Scientist: The target is the N-terminal Rossmann domain of ketol-acid reductoisomerase from Acidiphilium cryptum.

Target sequence: MRVYYDSDADVNLIKAKKVAVVGYGSQGHAHALNLKESGVKELVVALRKGSAAVAKAEAAGLRVMTPEEAAAWADVVMILTPDEGQGDLYRDSLAANLKPGAAIAFAHGLNIHFNLIEPRADIDVFMIAPKGPGHTVRSEYQRGGGVPCLVAVAQNPSGNALDIALSYASAIGGGRAGIIET

Starting minibinder: DDDDDDEYYEEIADEFLEDFERIADRLRRRGERMSERDERAILRIARRFFSRHGATRIYERFKERFERRFR

Backbone model:
Amino acid sequence: MRVYYDSDADVNLIKAKKVAVVGYGSQGHAHALNLKESGVKELVVALRKGSAAVAKAEAAGLRVMTPEEAAAWADVVMILTPDEGQGDLYRDSLAANLKPGAAIAFAHGLNIHFNLIEPRADIDVFMIAPKGPGHTVRSEYQRGGGVPCLVAVAQNPSGNALDIALSYASAIGGGRAGIIET
Amino acid sequence: DDDDDDEYYEEIADEFLEDFERIADRLRRRGERMSERDERAILRIARRFFSRHGATRIYERFKERFERRFR
Repeated sequence: MRVYYDSDADVNLIKAKKVAVVGYGSQGHAHALNLKESGVKELVVALRKGSAAVAKAEAAGLRVMTPEEAAAWADVVMILTPDEGQGDLYRDSLAANLKPGAAIAFAHGLNIHFNLIEPRADIDVFMIAPKGPGHTVRSEYQRGGGVPCLVAVAQNPSGNALDIALSYASAIGGGRAGIIET
Repeated sequence: DDDDDDEYYEEIADEFLEDFERIADRLRRRGERMSERDERAILRIARRFFSRHGATRIYERFKERFERRFR
């Protein structure tokens, strides 16, 4: 087990990726806004057509795609929808659309997600779990601080999953407080 | 107000301990263990977080539970 800080992460890795945040709730808005302010050049929020959150995300200056469109576009997909629906989301919207060698990420509960989801073998799978509520993840970032994050790699066909996970965690503020690899 | 905040940070502390229990179980299955250096770093990180949110008492309980589990 290791602890990482911003000096141990290369934030330029995630900044150069096409990043999709699926969901715009407590964690989703914090991730999306922190990523944008950290300089991720190509970032979208993935929401179903007709979601009440679309107007909210767009008012914050964020681009919106459907989950299917986002999966086909993104290099990294962070899944922040409620846990009970994530199996259906993966099967119905992500599995067939994810680009070869893409990554999917979860904010907690890697073991629970592997009970509901069988990811394609060519996909990196990792967890980035800020240990705090979304409003604290956002407010700490805005104050120049951060919320500690756990990171874990479940599947690493690219050989780069940990580096990308650390980069993402740094971009949402975790490297300011501590990123704990499990 | 303050009671709601305390309950909220207690839940975060509980989740943190559950995560570290799972980490410890994984390490044990590999014949490994968490180093003292890593344990101290975790406690320092937790202390800074809970103190910034006025939850120092919750940190102290977290520390006791953490040390009891991993000593």

Colleague: All structures and changes in binding here are computed predictions, not measurements.

Scientist: The first trial is Met34Leu in the binder. What happens?

Colleague: Met34 sits in a loop, resting against the target's Met1. The variant ranks about level with the starting design, which remains the parent. Leucine only grazes Met1, so close contact from this position seems to matter little.

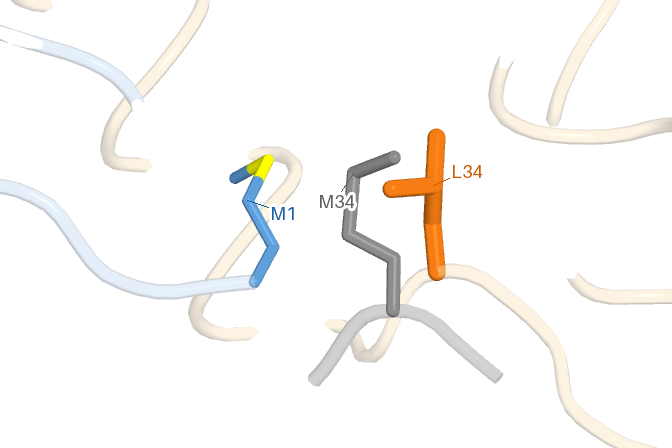
Met34Leu beside target Met1, with the old side chain in gray, the new one in orange and the target in blue. Dashes in these pictures mark polar contacts in a single prediction; the text counts only contacts that most of the models share.

Scientist: What about Glu15Tyr with Asp38Ala?

Colleague: Glu15, in the binder's first helix, brushes target Lys131, while Asp38, in the second, lies against target Met1. The pair is predicted to impair binding. No reliable pose emerges, so contacts cannot tell us which mutation is responsible.

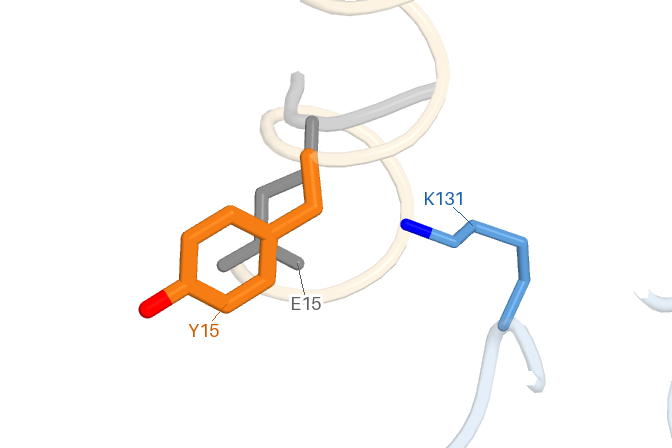
Glu15Tyr near target Lys131.

Scientist: And Phe16Glu together with Met34Arg?

Colleague: Phe16 presses against the target's Lys131 and Pro148, and Met34 against its Met1. This variant ranks far lower and cannot be placed with confidence. Both mutations put charge where a nonpolar side chain meets the target, and burying charge is probably costly, though their effects are not separated.

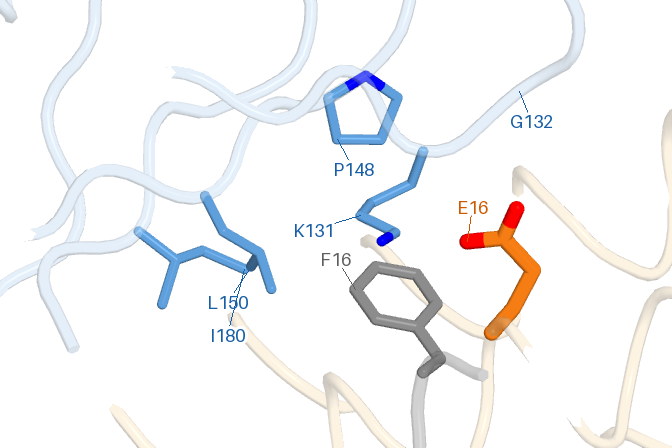
Phe16Glu among target residues including Lys131, Pro148 and Ile180.

Scientist: How does Phe16Leu with Asp19Ile fare?

Colleague: Phe16 meets target Lys131 and Pro148. One helical turn along, Asp19 forms a salt bridge with the same lysine and touches target Leu150. Predicted binding is greatly impaired, with no dependable pose. Being hydrophobic seems insufficient here: the loss could come from removing the ring, the lysine's polar partner, or both.

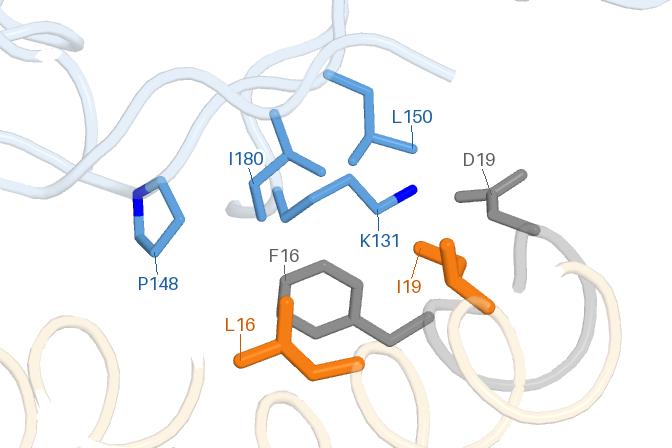
Asp19Ile and Phe16Leu with target Lys131, Pro148, Leu150 and Ile180.

Scientist: What comes of Asp19Gln plus Ile45Gln?

Colleague: Asp19 pairs with target Lys131, and Ile45, in the second helix, nestles against the target's Val3, Pro148 and Ile180. The design ranks far below the parent, and its placement is uncertain. A polar amide probably suits that nonpolar patch poorly, but losing the salt bridge may also contribute.

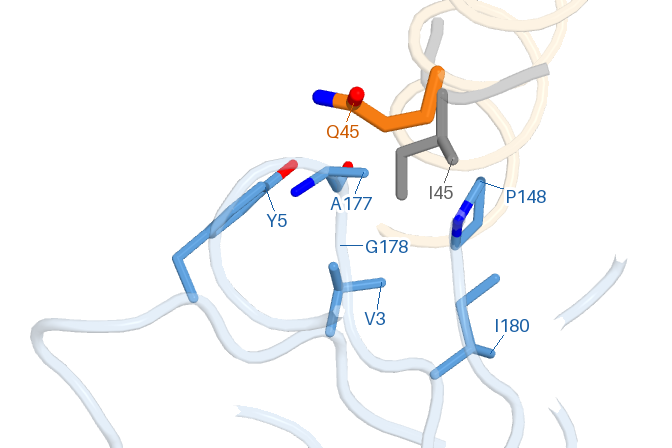
Ile45Gln laid onto the parent's pose, near target Val3, Pro148 and Ile180.

Scientist: Arg26Glu and Arg48Glu each reverse a charge. What do they do together?

Colleague: Arg26 only skims target Thr182, and Arg48 does the same at target Tyr5 and Ala177. The ranking is essentially unchanged, so the parent stays. Neither glutamate keeps a consistent contact, which suggests that both positions are peripheral.

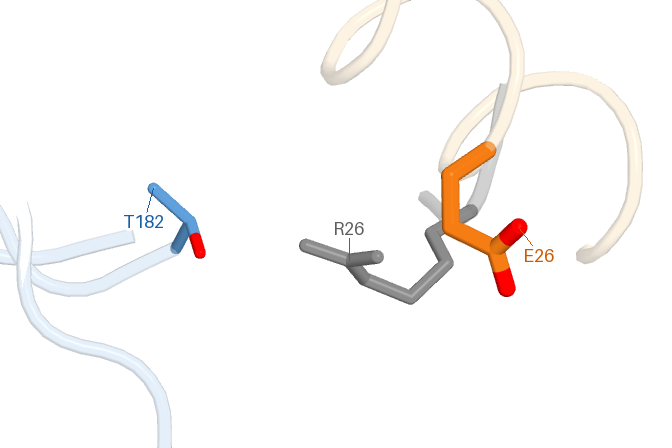
Arg26Glu near target Thr182.

Scientist: How about Ile45Phe with Arg52Lys?

Colleague: Ile45 covers target Val3, Pro148 and Ile180. Arg52 makes a salt bridge to target Glu140, while sitting near the like charge of target Arg143. Together the mutations rank lower, leaving no trustworthy pose. Lysine keeps the charge, so a poor fit of the larger ring is plausible, but this trial does not isolate it.

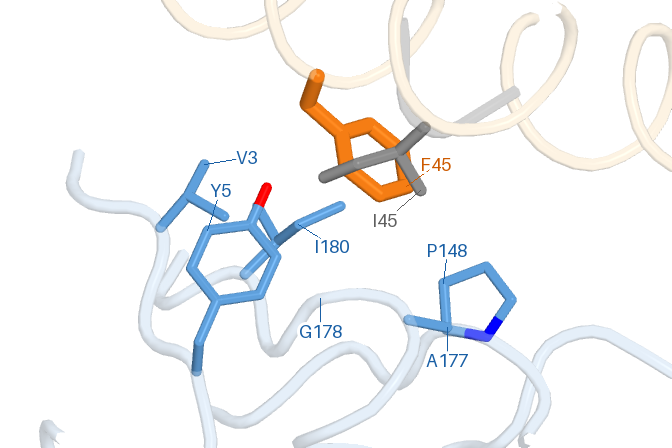
Ile45Phe facing target Val3, Tyr5, Pro148 and Ile180.

Scientist: And Ile12Val on its own?

Colleague: Ile12, in the first helix, lightly touches the target's Lys131, Gly132 and Pro133. Predicted binding hardly changes, and the mutation is not kept. Valine retains a faint contact with Lys131, so the extra carbon of isoleucine apparently adds little here.

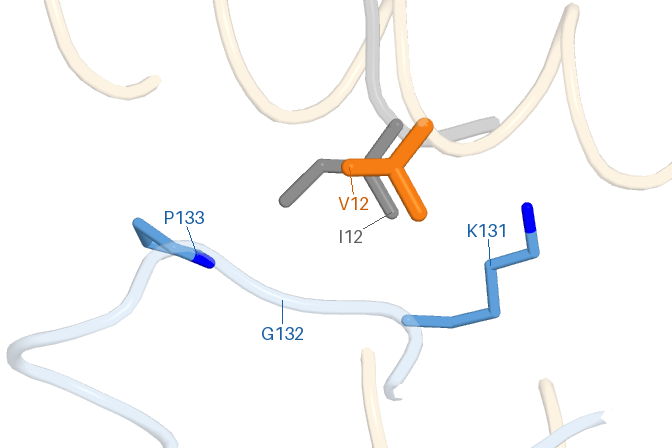
Ile12Val beside target Lys131, Gly132 and Pro133.

Scientist: What if Asp19Ala is paired with Arg26Glu?

Colleague: Asp19 engages target Lys131 and Leu150, whereas Arg26 hardly reaches target Thr182. This combination ranks lower and has no clear pose. Since Arg26Glu is tolerated alongside Arg48Glu, suspicion falls on Ala19, whose side chain offers the lysine no polar partner.

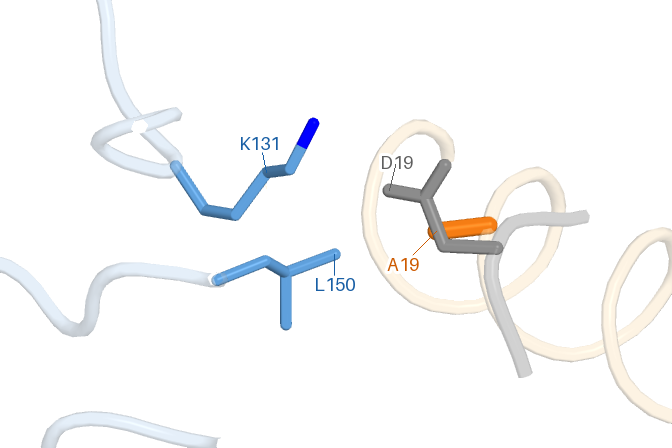
Asp19Ala with target Lys131 and Leu150.

Scientist: What does Tyr8Asp do?

Colleague: Tyr8, early in the first helix, leans on the target's Pro133 and His135. The mutation is predicted to improve binding, and this design becomes the parent. Asp8 stays against His135 and hydrogen-bonds to it. Elsewhere, binder Ile12 settles against target Gly132 and binder Asp19 against target Lys131, while binder Arg52 loses both its bridge to Glu140 and its proximity to Arg143 on the target. The smaller, polar residue may let the first helix sit more snugly.

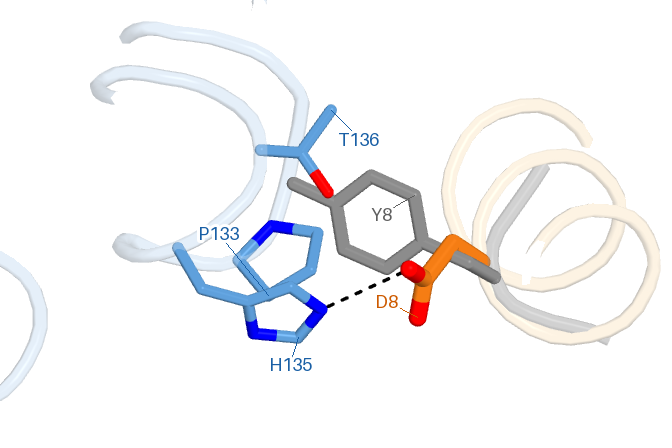
Tyr8Asp near target Pro133, His135 and Thr136, with the old binder laid onto the new pose.

Scientist: On that parent, how does Arg48Gly rank?

Colleague: Arg48 now hydrogen-bonds to target Tyr5. The variant ranks about the same and is not carried forward. Glycine makes no lasting contact, and binder Asp8 loses its close fit against target His135. The bond to Tyr5 appears dispensable.

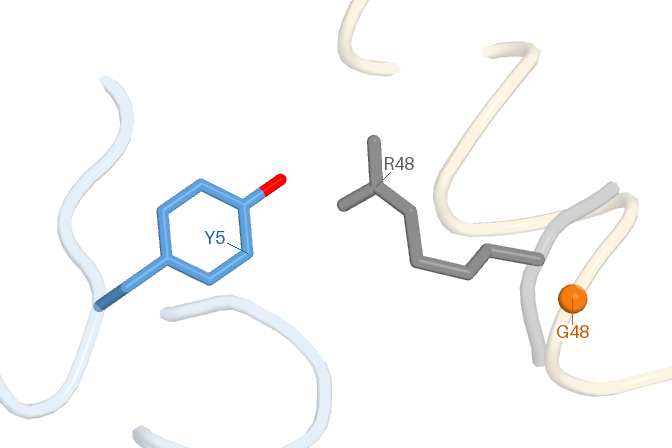
Arg48Gly beside target Tyr5.

Scientist: And Asp8Tyr combined with Phe49Ile?

Colleague: Asp8 hydrogen-bonds to target His135, and Phe49, in the second helix, lies over target Val147 and Pro148. The pair ranks much lower, without a credible pose. Restoring tyrosine undoes the earlier gain, but the starting design has a defined pose with Tyr8. That points to an added cost from Ile49, perhaps because it cannot cover the surface an aromatic ring does.

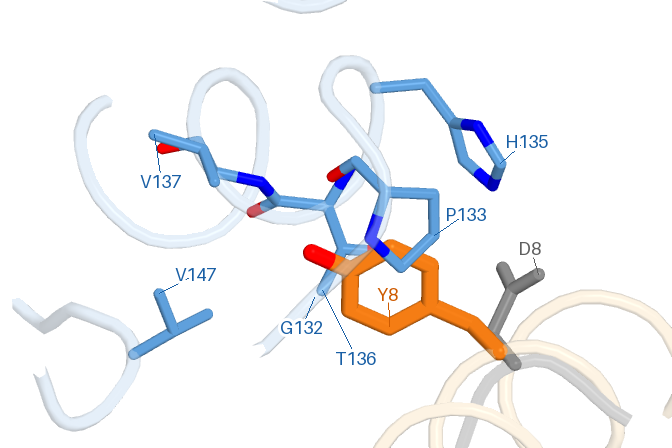
Asp8Tyr laid onto the parent's pose, near target Pro133, His135 and Thr136.

Scientist: Phe20Tyr adds a hydroxyl. What follows?

Colleague: In this parent, Phe20 on the first helix makes glancing contact with target Met1, Leu150 and Ile180. The change is predicted to impair binding. Tyr20 holds no stable contact, although binder Asp8 gains target Pro133 and binder Arg52 regains its bridge to target Glu140. The hydroxyl is probably ill suited to these nonpolar surroundings.

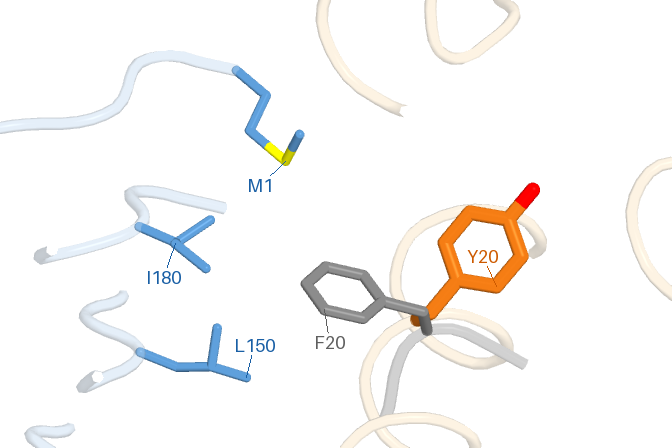
Phe20Tyr with target Met1, Leu150 and Ile180.

Scientist: What about Asp19Ser with Phe49Trp?

Colleague: Asp19 lies against target Leu150 and Lys131, forming a salt bridge with the latter, and Phe49 covers target Val147 and Pro148. This design ranks higher and becomes the parent. Ser19 hydrogen-bonds to Lys131, so a full charge seems unnecessary there. Trp49 rests on target Glu140 and Pro148 and hydrogen-bonds to the backbone of target Gly146. Its indole supplies a broader ring and an NH donor, which may explain the gain, though neither mutation is tested alone.

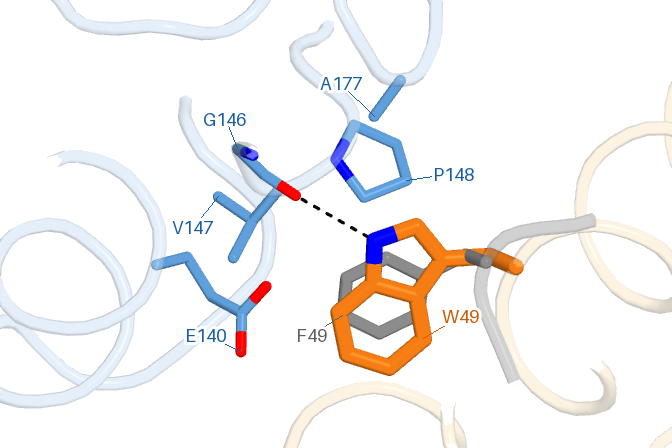
Phe49Trp among target Glu140, Gly146, Val147 and Pro148.

Scientist: How do Phe20Trp and Ile45Arg fare?

Colleague: Phe20 now sits against target Met1, Leu150 and Ile180, and Ile45 against target Val3 and Ile180. The variant falls far down the ranking, and its pose is unresolved. Extra bulk at position 20, a charge on the nonpolar patch at 45, or both could disrupt the fit.

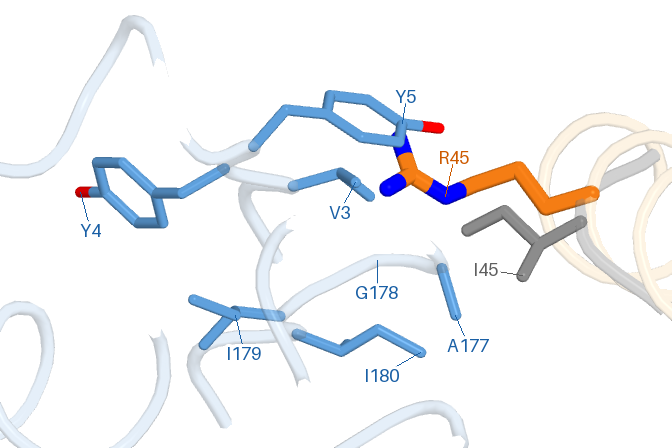
Ile45Arg laid onto the parent's pose, near target Val3, Tyr5 and Ile180.

Scientist: And Phe20Pro with Arg48Ile?

Colleague: Phe20 contacts that same Met1, Leu150 and Ile180 patch, while Arg48 just brushes target Tyr5. Predicted binding is impaired. Neither new residue keeps a contact, and the binder shifts. Its Ala41 and Ile42 reach target Val3 and its Arg52 bridges to target Glu140, but its Asp8 leaves target His135 and its Glu15 loses a hydrogen bond to target Gly132. Proline removes the ring and may distort the first helix, a likelier cause given how position 48 tolerates other changes.

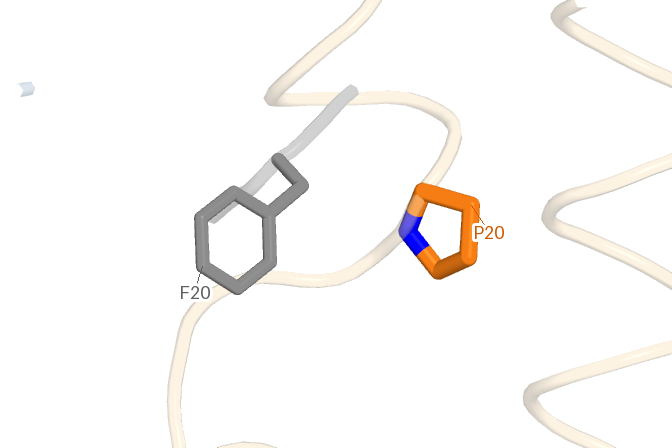
Phe20Pro with the old binder laid onto the new pose and no target residue close enough to draw.

Scientist: What happens with Glu15Gln and His53Arg?

Colleague: Glu15 hydrogen-bonds to the backbone of target Gly132. His53, in the second helix, touches and hydrogen-bonds to target Glu140. The pair is predicted to improve binding, and both mutations join the parent. Gln15 keeps the backbone bond and lies along target Lys131 and Gly132, while Arg53 forms a salt bridge with Glu140. Closer packing by the neutral amide and the new charge pairing could each contribute.

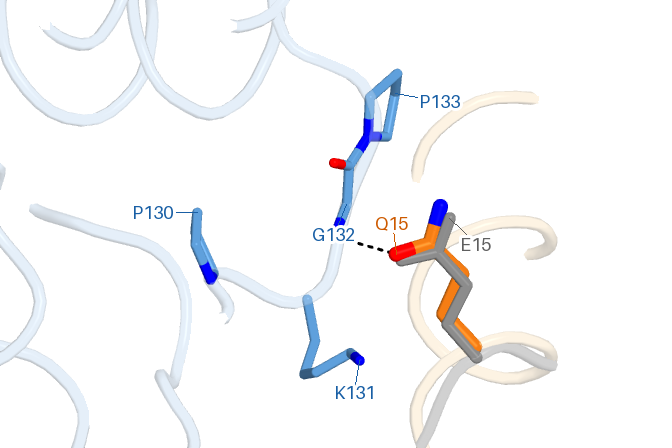
Glu15Gln beside target Pro130, Lys131, Gly132 and Pro133.

Scientist: And Ile12Val alongside Ala41Leu?

Colleague: Ile12 now rests on target Lys131 and Gly132, while Ala41, in the second helix, has no regular target contact. The variant ranks higher and takes over as parent. Val12 keeps Lys131, and Leu41 reaches target Val3. Binder Trp49 gains target Val147, though binder Asp8 loses a hydrogen bond to target Thr136 and binder Phe20 leaves target Ile180. Ile12Val alone is neutral on an earlier parent, so leucine's longer nonpolar reach is the likelier source, although the two may act together.

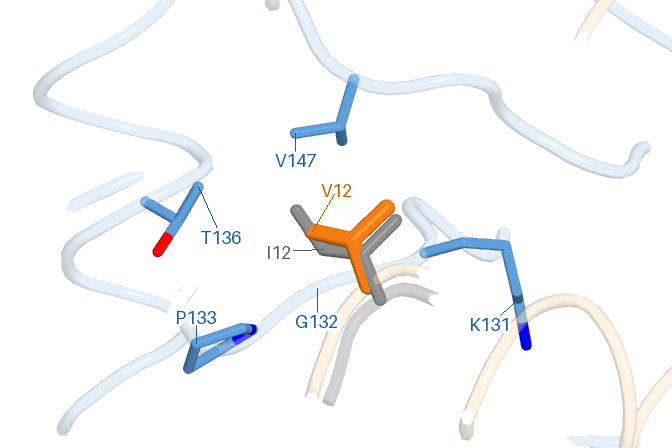
Ile12Val near target Lys131, Gly132, Pro133 and Val147.

Scientist: Which design is best overall?

Colleague: The one carrying Tyr8Asp, Ile12Val, Glu15Gln, Asp19Ser, Ala41Leu, Phe49Trp and His53Arg. It ranks far higher than the start, and its interface is predicted with confidence.

Its sequence is: DDDDDDEDYEEVADQFLESFERIADRLRRRGERMSERDERLILRIARRWFSRRGATRIYERFKERFERRFR

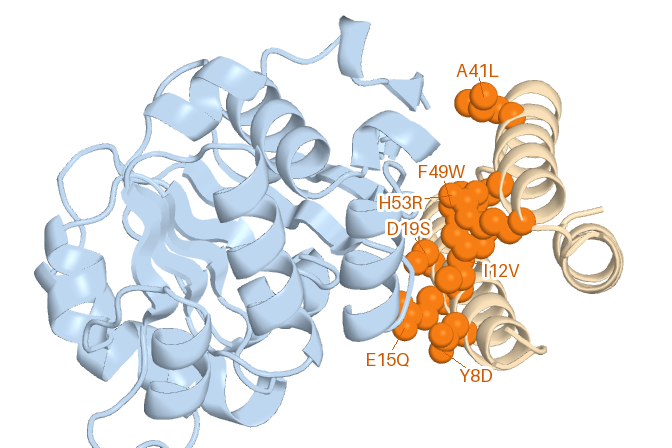
The final complex, with the target in pale blue, the binder in pale orange and side chains that differ from the start as orange spheres.

Scientist: So what does this target want from a binder?

Colleague: The predictions favor two helices presenting well-fitted nonpolar side chains to the target's Met1, Val3, Val147, Pro148, Leu150 and Ile180. On the binder, that means phenylalanine at 16 and 20, leucine at 41, isoleucine at 45 and an aromatic at 49, where tryptophan can also bond to the target backbone.

Around that core, they favor matched polar partners: binder Asp8 for target His135, Gln15 for the backbone of target Gly132, a small hydrogen-bond acceptor at 19 for target Lys131, and Arg53 for target Glu140. Several of these arrive in paired mutations, so their individual worth is uncertain.

Binder positions 12, 26, 34 and 48 tolerate at least some change. The predictions argue against polar or charged residues at 16 and 45, replacing Phe20, removing the ring at 49, and nonpolar residues at 19. Added bulk seems useful only where there is room: designs with larger residues at 41 or 49 rank higher, while those with larger residues at 20 or 45 rank lower.